The starting design is a nanobody with no well-defined predicted position on its target, a PTS EIIA type-4 domain-containing protein from Companilactobacillus. All structures and binding effects here come from computation, and none has been measured.

Target sequence: MALILMSHGNMAIETLKSAELIIGELPETVALGLQKSDGPETLKAKVETEIKKYYGKEPVFLIVDLLGGTPGNVAVNLTQDYPEMHVISGLNLPMVINYANQKFIGQDIEVNDIMKEGKDGIVDVNAFINAESDEDDEDE

Starting nanobody: QVQLVESGGGLVQAEGSLRLSCLVSGDTDIFLGAGWYRQAPGKQREFVARISFLGTTGYADSVRGRFTISKDNSKKTLYLQMGSLQPEDTAVYYCRLGLPPSYWGQGTQVTVSS

Backbone model:
Amino acid sequence: MALILMSHGNMAIETLKSAELIIGELPETVALGLQKSDGPETLKAKVETEIKKYYGKEPVFLIVDLLGGTPGNVAVNLTQDYPEMHVISGLNLPMVINYANQKFIGQDIEVNDIMKEGKDGIVDVNAFINAESDEDDEDE
Amino acid sequence: QVQLVESGGGLVQAEGSLRLSCLVSGDTDIFLGAGWYRQAPGKQREFVARISFLGTTGYADSVRGRFTISKDNSKKTLYLQMGSLQPEDTAVYYCRLGLPPSYWGQGTQVTVSS
Repeated sequence: MALILMSHGNMAIETLKSAELIIGELPETVALGLQKSDGPETLKAKVETEIKKYYGKEPVFLIVDLLGGTPGNVAVNLTQDYPEMHVISGLNLPMVINYANQKFIGQDIEVNDIMKEGKDGIVDVNAFINAESDEDDEDE
Repeated sequence: QVQLVESGGGLVQAEGSLRLSCLVSGDTDIFLGAGWYRQAPGKQREFVARISFLGTTGYADSVRGRFTISKDNSKKTLYLQMGSLQPEDTAVYYCRLGLPPSYWGQGTQVTVSS
């Protein structure tokens, strides 16, 4: 399976670097950024080059930063040409880590698990710490 | 490096229960996801269950509803609670980390008698 990350600027590139610092190198994974010199057509050409390496041979996952920005609009447009490609918005580090876990443990990638981990990775840390302390006190 | 040691296997009657453990040891700061596999005699090793870094679980269809995977990060231990065991669940059970390089344990035998 292949993973493509795409964002405004360097967000996707740096998210992949951060993920690989934690989990090691991810094979068949690339990150692309909409740079100041890019428009929708140049971004689409870049991502399509990466899609074509894998599409039809193995599952392709495309994760974008925002639905409704240029990367999101390019991704939506590409779903017409690549209907079996999995497209997700809201790129964050927990999503990339979950993809990696599934790739190395499970046989098939579950898109709903990537989405769930992306959402569950956002935690009110103050509330979490207070709930954990109350639970520990009750167990004593 | 990292070592995985499975335990908790044994002989059990059909409809019985077992709890497998997998202790992760070695030079790792993060327990970032793990899974269980099994291999019956004469068959290929097959996926059983996985648990992600944040606790999201997945199961093979053959065990969904009967088996529960869990982990304890502070003890670096992965668990598989197996209920409603059937003779078809007889296999050597292996744990695996879901990170490169992939590590396998030695396995623990589960035998379900009819």

Numbering runs sequentially along each chain rather than by an antibody scheme. Mutations are always in the nanobody, and each variant is built on and compared with the parent, the best design so far.

## L99T

How does L99T, in CDR3, affect affinity? The original leucine has no reliable contacts to describe.

Predicted affinity increases, and the variant becomes the parent. The nanobody now has a defined pose, with T99 resting against target I23. A shorter, more polar side chain may fit here more easily.

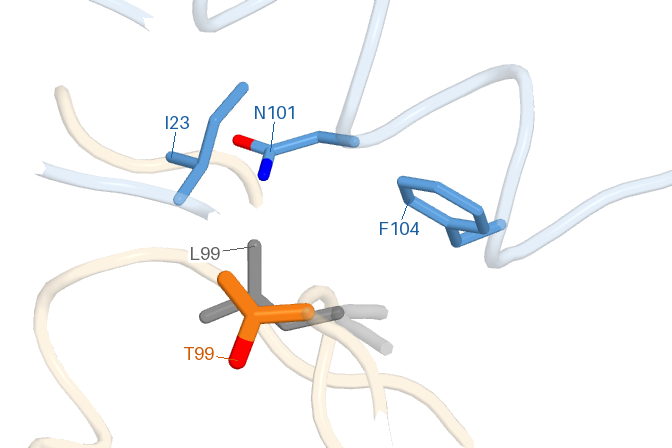
L99T near target I23, N101 and F104, with the old side chain gray, the new one orange and target residues blue. In every panel, a dashed line is a polar contact in that particular model; the text goes by what most predictions agree on, which may be fewer bonds.

## G33K

Is binding gained or reduced with G33K? This CDR1 glycine grazes target N101 and I105.

Predicted binding is greatly reduced, and the parent stays. The pose becomes uncertain, probably because a long, charged lysine cannot fit so close to the target helix.

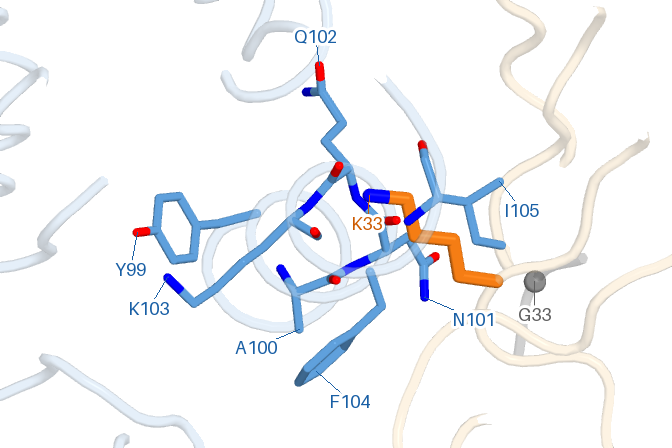
G33K laid onto the parent's pose, beside target N101, F104 and I105.

## G35P

Might G35P make a weaker binder? G35, also in CDR1, lightly touches target I105.

Yes, a much weaker one in the prediction, so it is dropped. No clear pose remains. Proline restricts the backbone and removes its amide hydrogen, which may disturb the nanobody's strand.

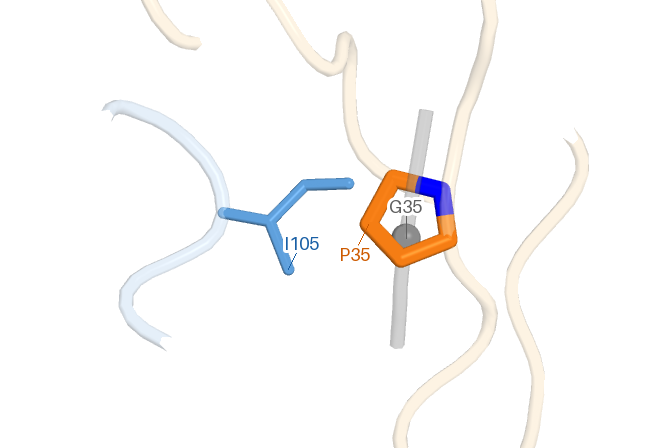
G35P beside target I105.

## S52Q and L54I

Do S52Q and L54I weaken binding? In CDR2, S52 hydrogen-bonds to target E117, while L54 lies against target E117 and D120.

Yes, predicted binding falls sharply, and neither is kept. The pose is lost. Either the longer glutamine or isoleucine's branching near the backbone could spoil a close fit.

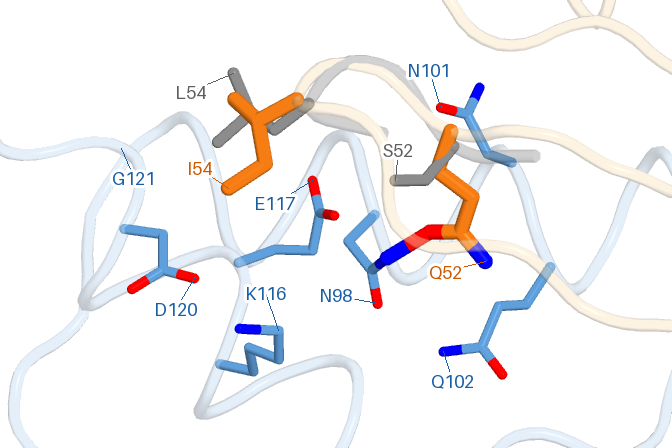
S52Q and L54I near target N98, N101, E117 and D120.

## A34M and T57S

What do A34M and T57S do to affinity? A34 in CDR1 brushes target I105, and T57 in CDR2 brushes target D113.

Predicted affinity rises, and both carry forward. Their own contacts stay faint. Elsewhere, nanobody R50 and R96 gain hydrogen bonds to the backbone of target D108 and F104, respectively. Nanobody S52 settles against target N101, while nanobody L32 leaves target I22. The pair may reseat the loops, though neither mutation can be credited alone.

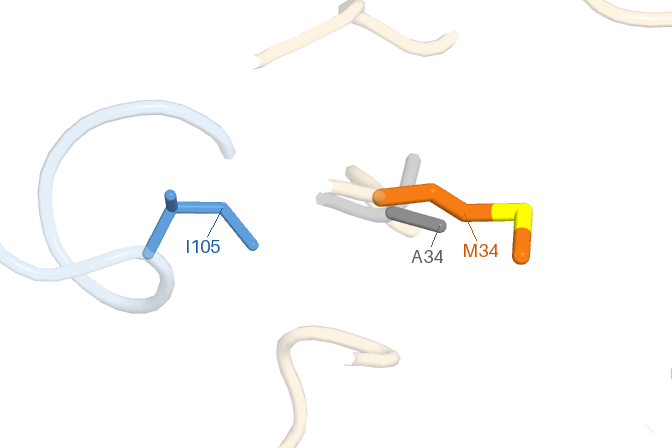
A34M beside target I105.

## T28I, L32N and P101S

Is binding gained or reduced with T28I, L32N and P101S? In CDR1, L32 leans on target I23, while T28 has no lasting contact. Neither does P101 in CDR3.

Binding is gained in the prediction, and this is the new parent. N32 only skims target I23 and N101, and the other two still make no stable contact. These contacts do not explain the gain.

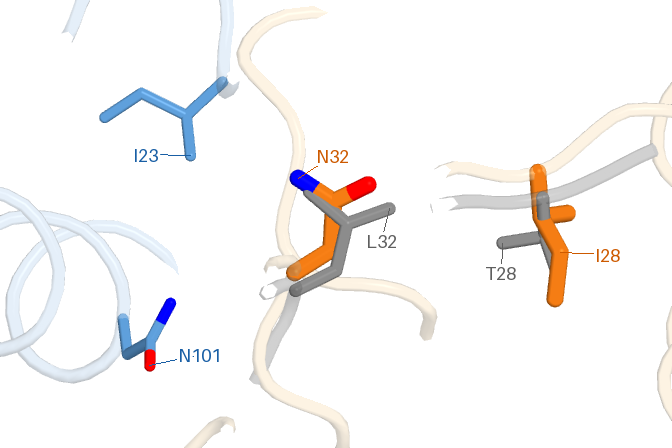
T28I and L32N, with target I23 and N101.

## F31L and L54H

Would F31L with L54H make a weaker binder? F31 in CDR1 packs against target I22, and its backbone hydrogen-bonds to target N101. L54 rests on target E117 and D120.

Yes, the modelled binder is far weaker, and the parent stands. Its placement becomes unreliable. Losing the aromatic ring at 31 or leucine's shape at 54 could be responsible.

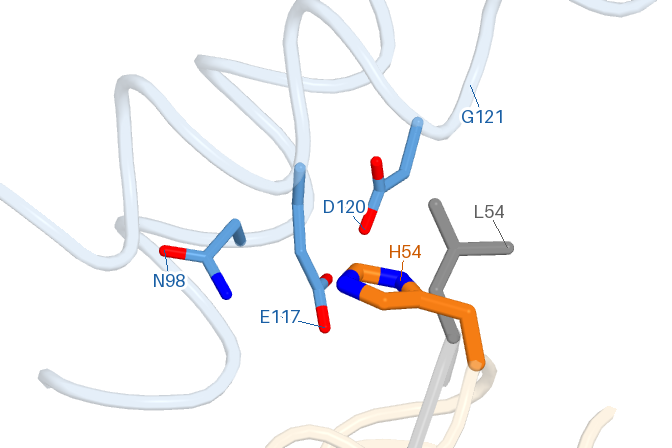
L54H laid onto the parent's pose, near target N98, E117 and D120.

## G33Y and R96L

Do G33Y and R96L weaken binding? G33 sits just against target N101 and I105, and R96 in CDR3 hydrogen-bonds to the backbone of target F104.

Yes, by a large predicted margin, so both are discarded. No dependable pose emerges. Tyrosine probably crowds position 33, as lysine seems to, and leucine cannot make arginine's side-chain hydrogen bond.

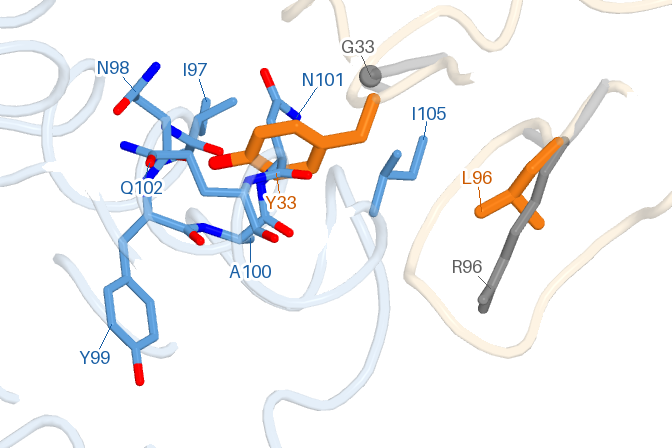
G33Y and R96L laid onto the parent's pose, near target N101, Q102 and I105.

## G35L, S52V and S57R

How does affinity respond to G35L, S52V and S57R? G35 grazes target I105, and S57 grazes target D113. S52 contacts target N101 and hydrogen-bonds to target E117.

Predicted affinity drops steeply, leaving the parent in place. The pose dissolves. Valine removes a hydrogen-bonding hydroxyl, and the other two add bulk, but their effects cannot be separated.

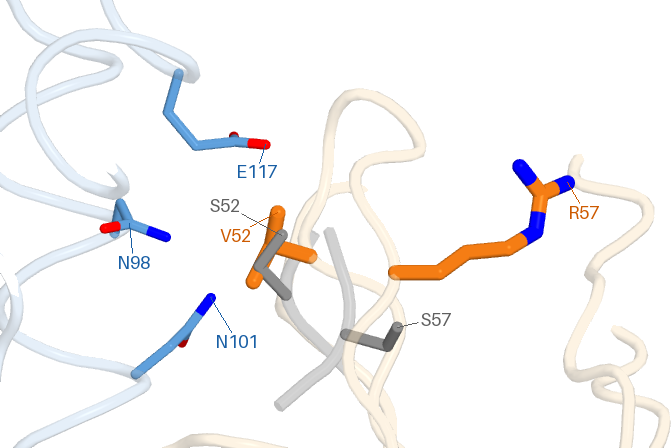
S52V and S57R near target N98, N101 and E117.

## R50E and F53S

Is binding gained or reduced with R50E and F53S in CDR2? R50 lies against target Q102 and I105, hydrogen-bonding to Q102 and the backbone of target I105 and D108. F53 covers target P94 and I97, and its backbone hydrogen-bonds to target N101.

Computed binding is heavily reduced, and the pair is rejected. The nanobody has no settled position. Glutamate likely loses arginine's hydrogen bonds and faces an acidic patch, while serine gives up hydrophobic packing.

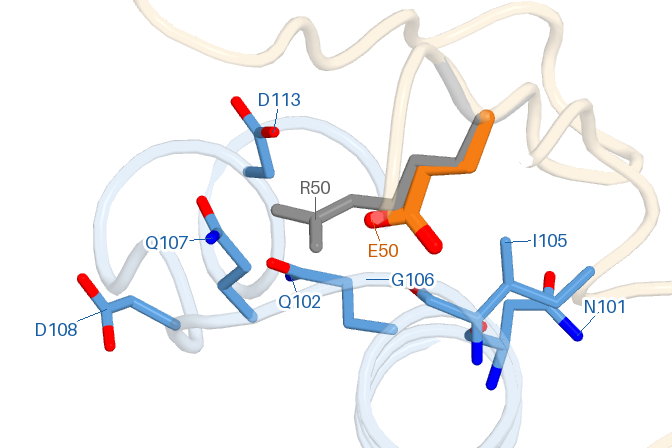
R50E laid onto the parent's pose, near target Q102, I105, D108 and D113.

## I30P

Could I30P make a weaker binder? This CDR1 isoleucine has no consistent contact with the target.

It is predicted to be about equivalent, so the parent is retained. P30 also stays clear of the target, which may explain the tolerance. Nanobody R50 gains a salt bridge to target D113 without an evident overall benefit.

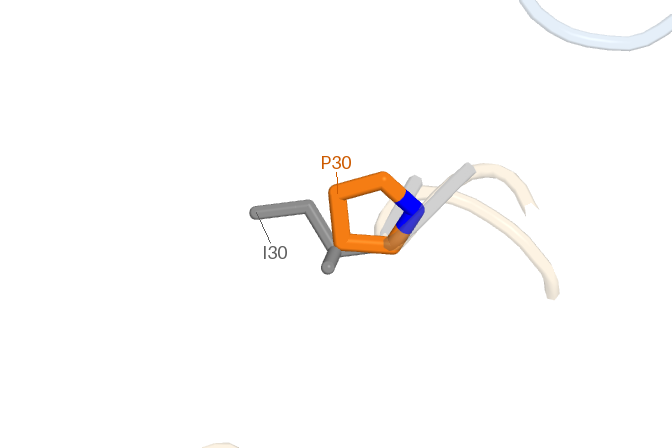
I30P, with no target residue close enough to draw.

## F31N and T99V

Do F31N and T99V weaken binding? F31 contacts target I22 with its side chain and target N101 with its backbone. T99 now just reaches target F104.

Yes, severely in the prediction, and neither is adopted. The pose is no longer clear. Asparagine is probably a poor partner for hydrophobic I22, though losing threonine's hydroxyl may also matter.

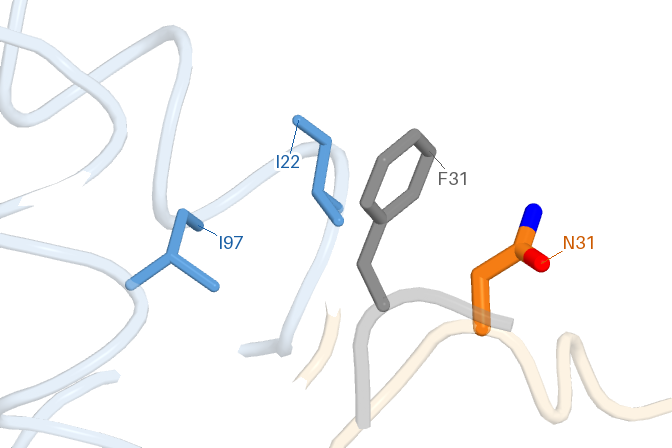
F31N near target I22 and I97.

## D29N and I30P

What is the effect of D29N with I30P on affinity? In CDR1, D29 brushes target I22, and I30 makes no regular contact.

Predicted affinity increases, and both join the parent. N29 hydrogen-bonds to the backbone of target I22, while P30 stays away. Nanobody S52 switches its hydrogen bond from target E117 to N98, and nanobody F53 gains packing against target N101. Since I30P alone changes little, D29N probably drives the gain: its amide can donate a hydrogen bond that charged aspartate cannot.

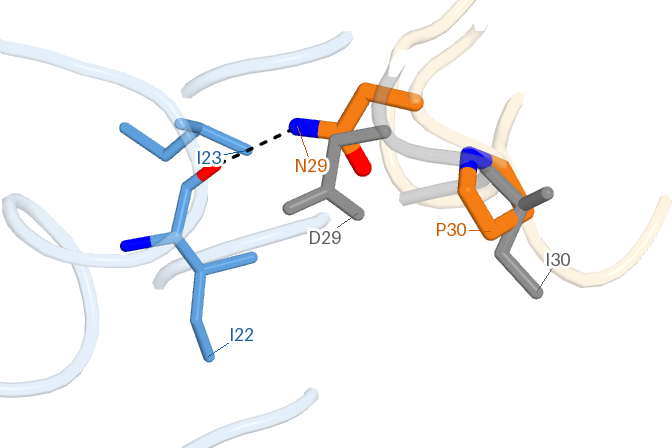
D29N and I30P near target I22 and I23.

## G33P and T99S

Is binding gained or reduced with G33P and T99S? G33 lightly contacts target N101 and I105, as T99 does target F104.

Predicted binding is reduced, so the parent holds. P33 presses against N101 and I105, and S99 still grazes F104. Nanobody F31 gains contact with target I97, and nanobody S52 trades target N98 for E117 again. More packing brings no benefit here, perhaps because proline strains the loop or threonine's methyl is missed.

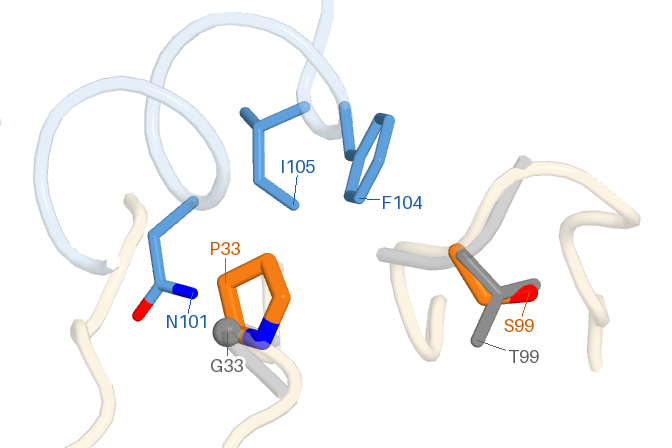
G33P and T99S near target N101, F104 and I105.

## S102G

Might S102G make a weaker binder? This CDR3 serine has no persistent target contact.

No, it is predicted to be stronger, and it becomes the parent. G102 makes no lasting contact either, so the interface offers no explanation. Glycine may let the loop turn more comfortably.

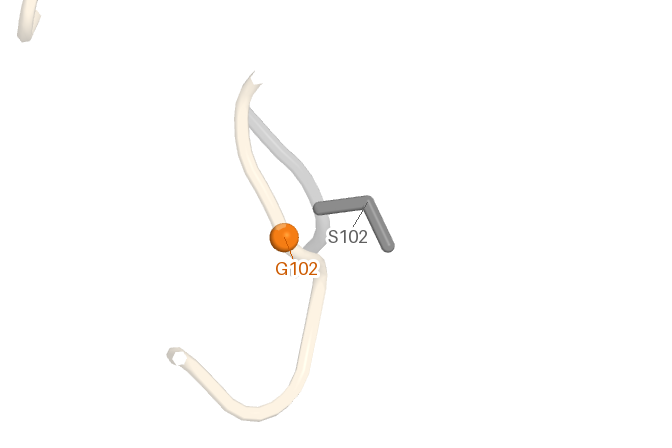
S102G, with no target residue near enough to show.

## F31P and L97Y

Do F31P and L97Y weaken binding? F31 rests on target I22 and makes a backbone hydrogen bond to target N101. L97 in CDR3 skims target I105.

Yes, predicted binding suffers greatly, and both are left out. No reliable pose survives. Proline removes the aromatic ring and constrains the backbone, while tyrosine may be too bulky.

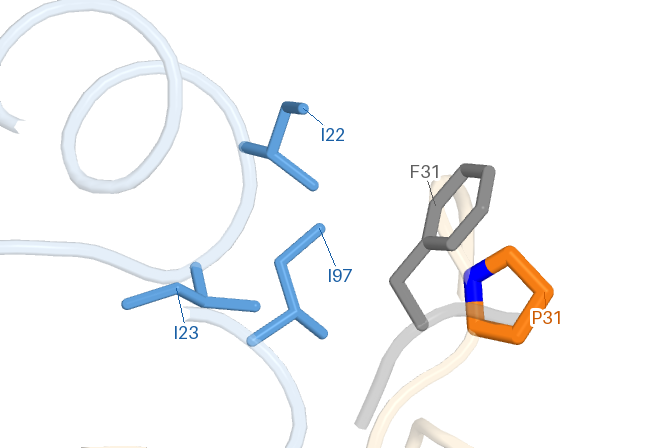
F31P laid onto the parent's pose, near target I22, I23 and I97.

## What this target wants

The best design is the S102G variant, which also carries T28I, D29N, I30P, L32N, A34M, T57S, L99T and P101S. It has a confidently modelled interface and is predicted to bind far better than the start.

Final nanobody: QVQLVESGGGLVQAEGSLRLSCLVSGDINPFNGMGWYRQAPGKQREFVARISFLGTSGYADSVRGRFTISKDNSKKTLYLQMGSLQPEDTAVYYCRLGTPSGYWGQGTQVTVSS

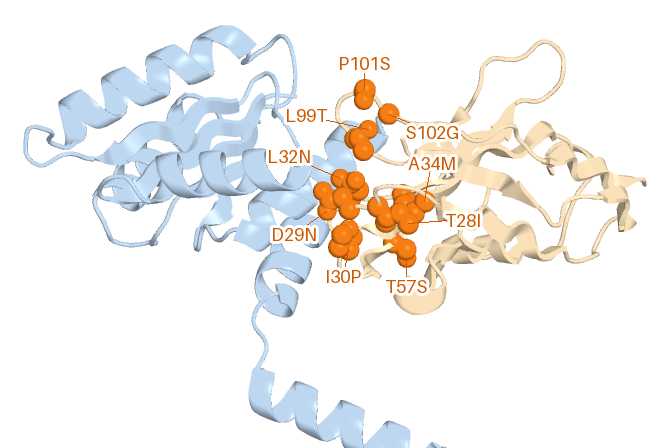
The final complex, with the target pale blue, the nanobody pale orange and side chains that differ from the start as orange spheres.

The predictions favor covering the target's hydrophobic patches while hydrogen-bonding to the polar groups around them. The nanobody's aromatic F31 covers target I22, its F53 covers target P94 and I97, and its framework F47 meets target I105 and Q107. In CDR3, P100 rests on target G24 and F104.

Hydrogen-bond donors suit the target's exposed backbone: nanobody N29 reaches I22, Y37 reaches I105, R96 reaches F104 and R50 reaches D108. R50 also bonds to target Q102 and pairs its positive charge with target D113. The small, polar S52 bonds to target N98, while the backbone of nanobody L54, G55 and T56 holds target E117.

The predictions also favor glycine at nanobody positions 33, 35 and 102, and threonine over leucine at 99. They argue against bulk at 33, proline at 35, and replacing F31, R50, S52, F53, L54 or R96, although those last six are only ever changed alongside other mutations, so their individual importance remains an inference.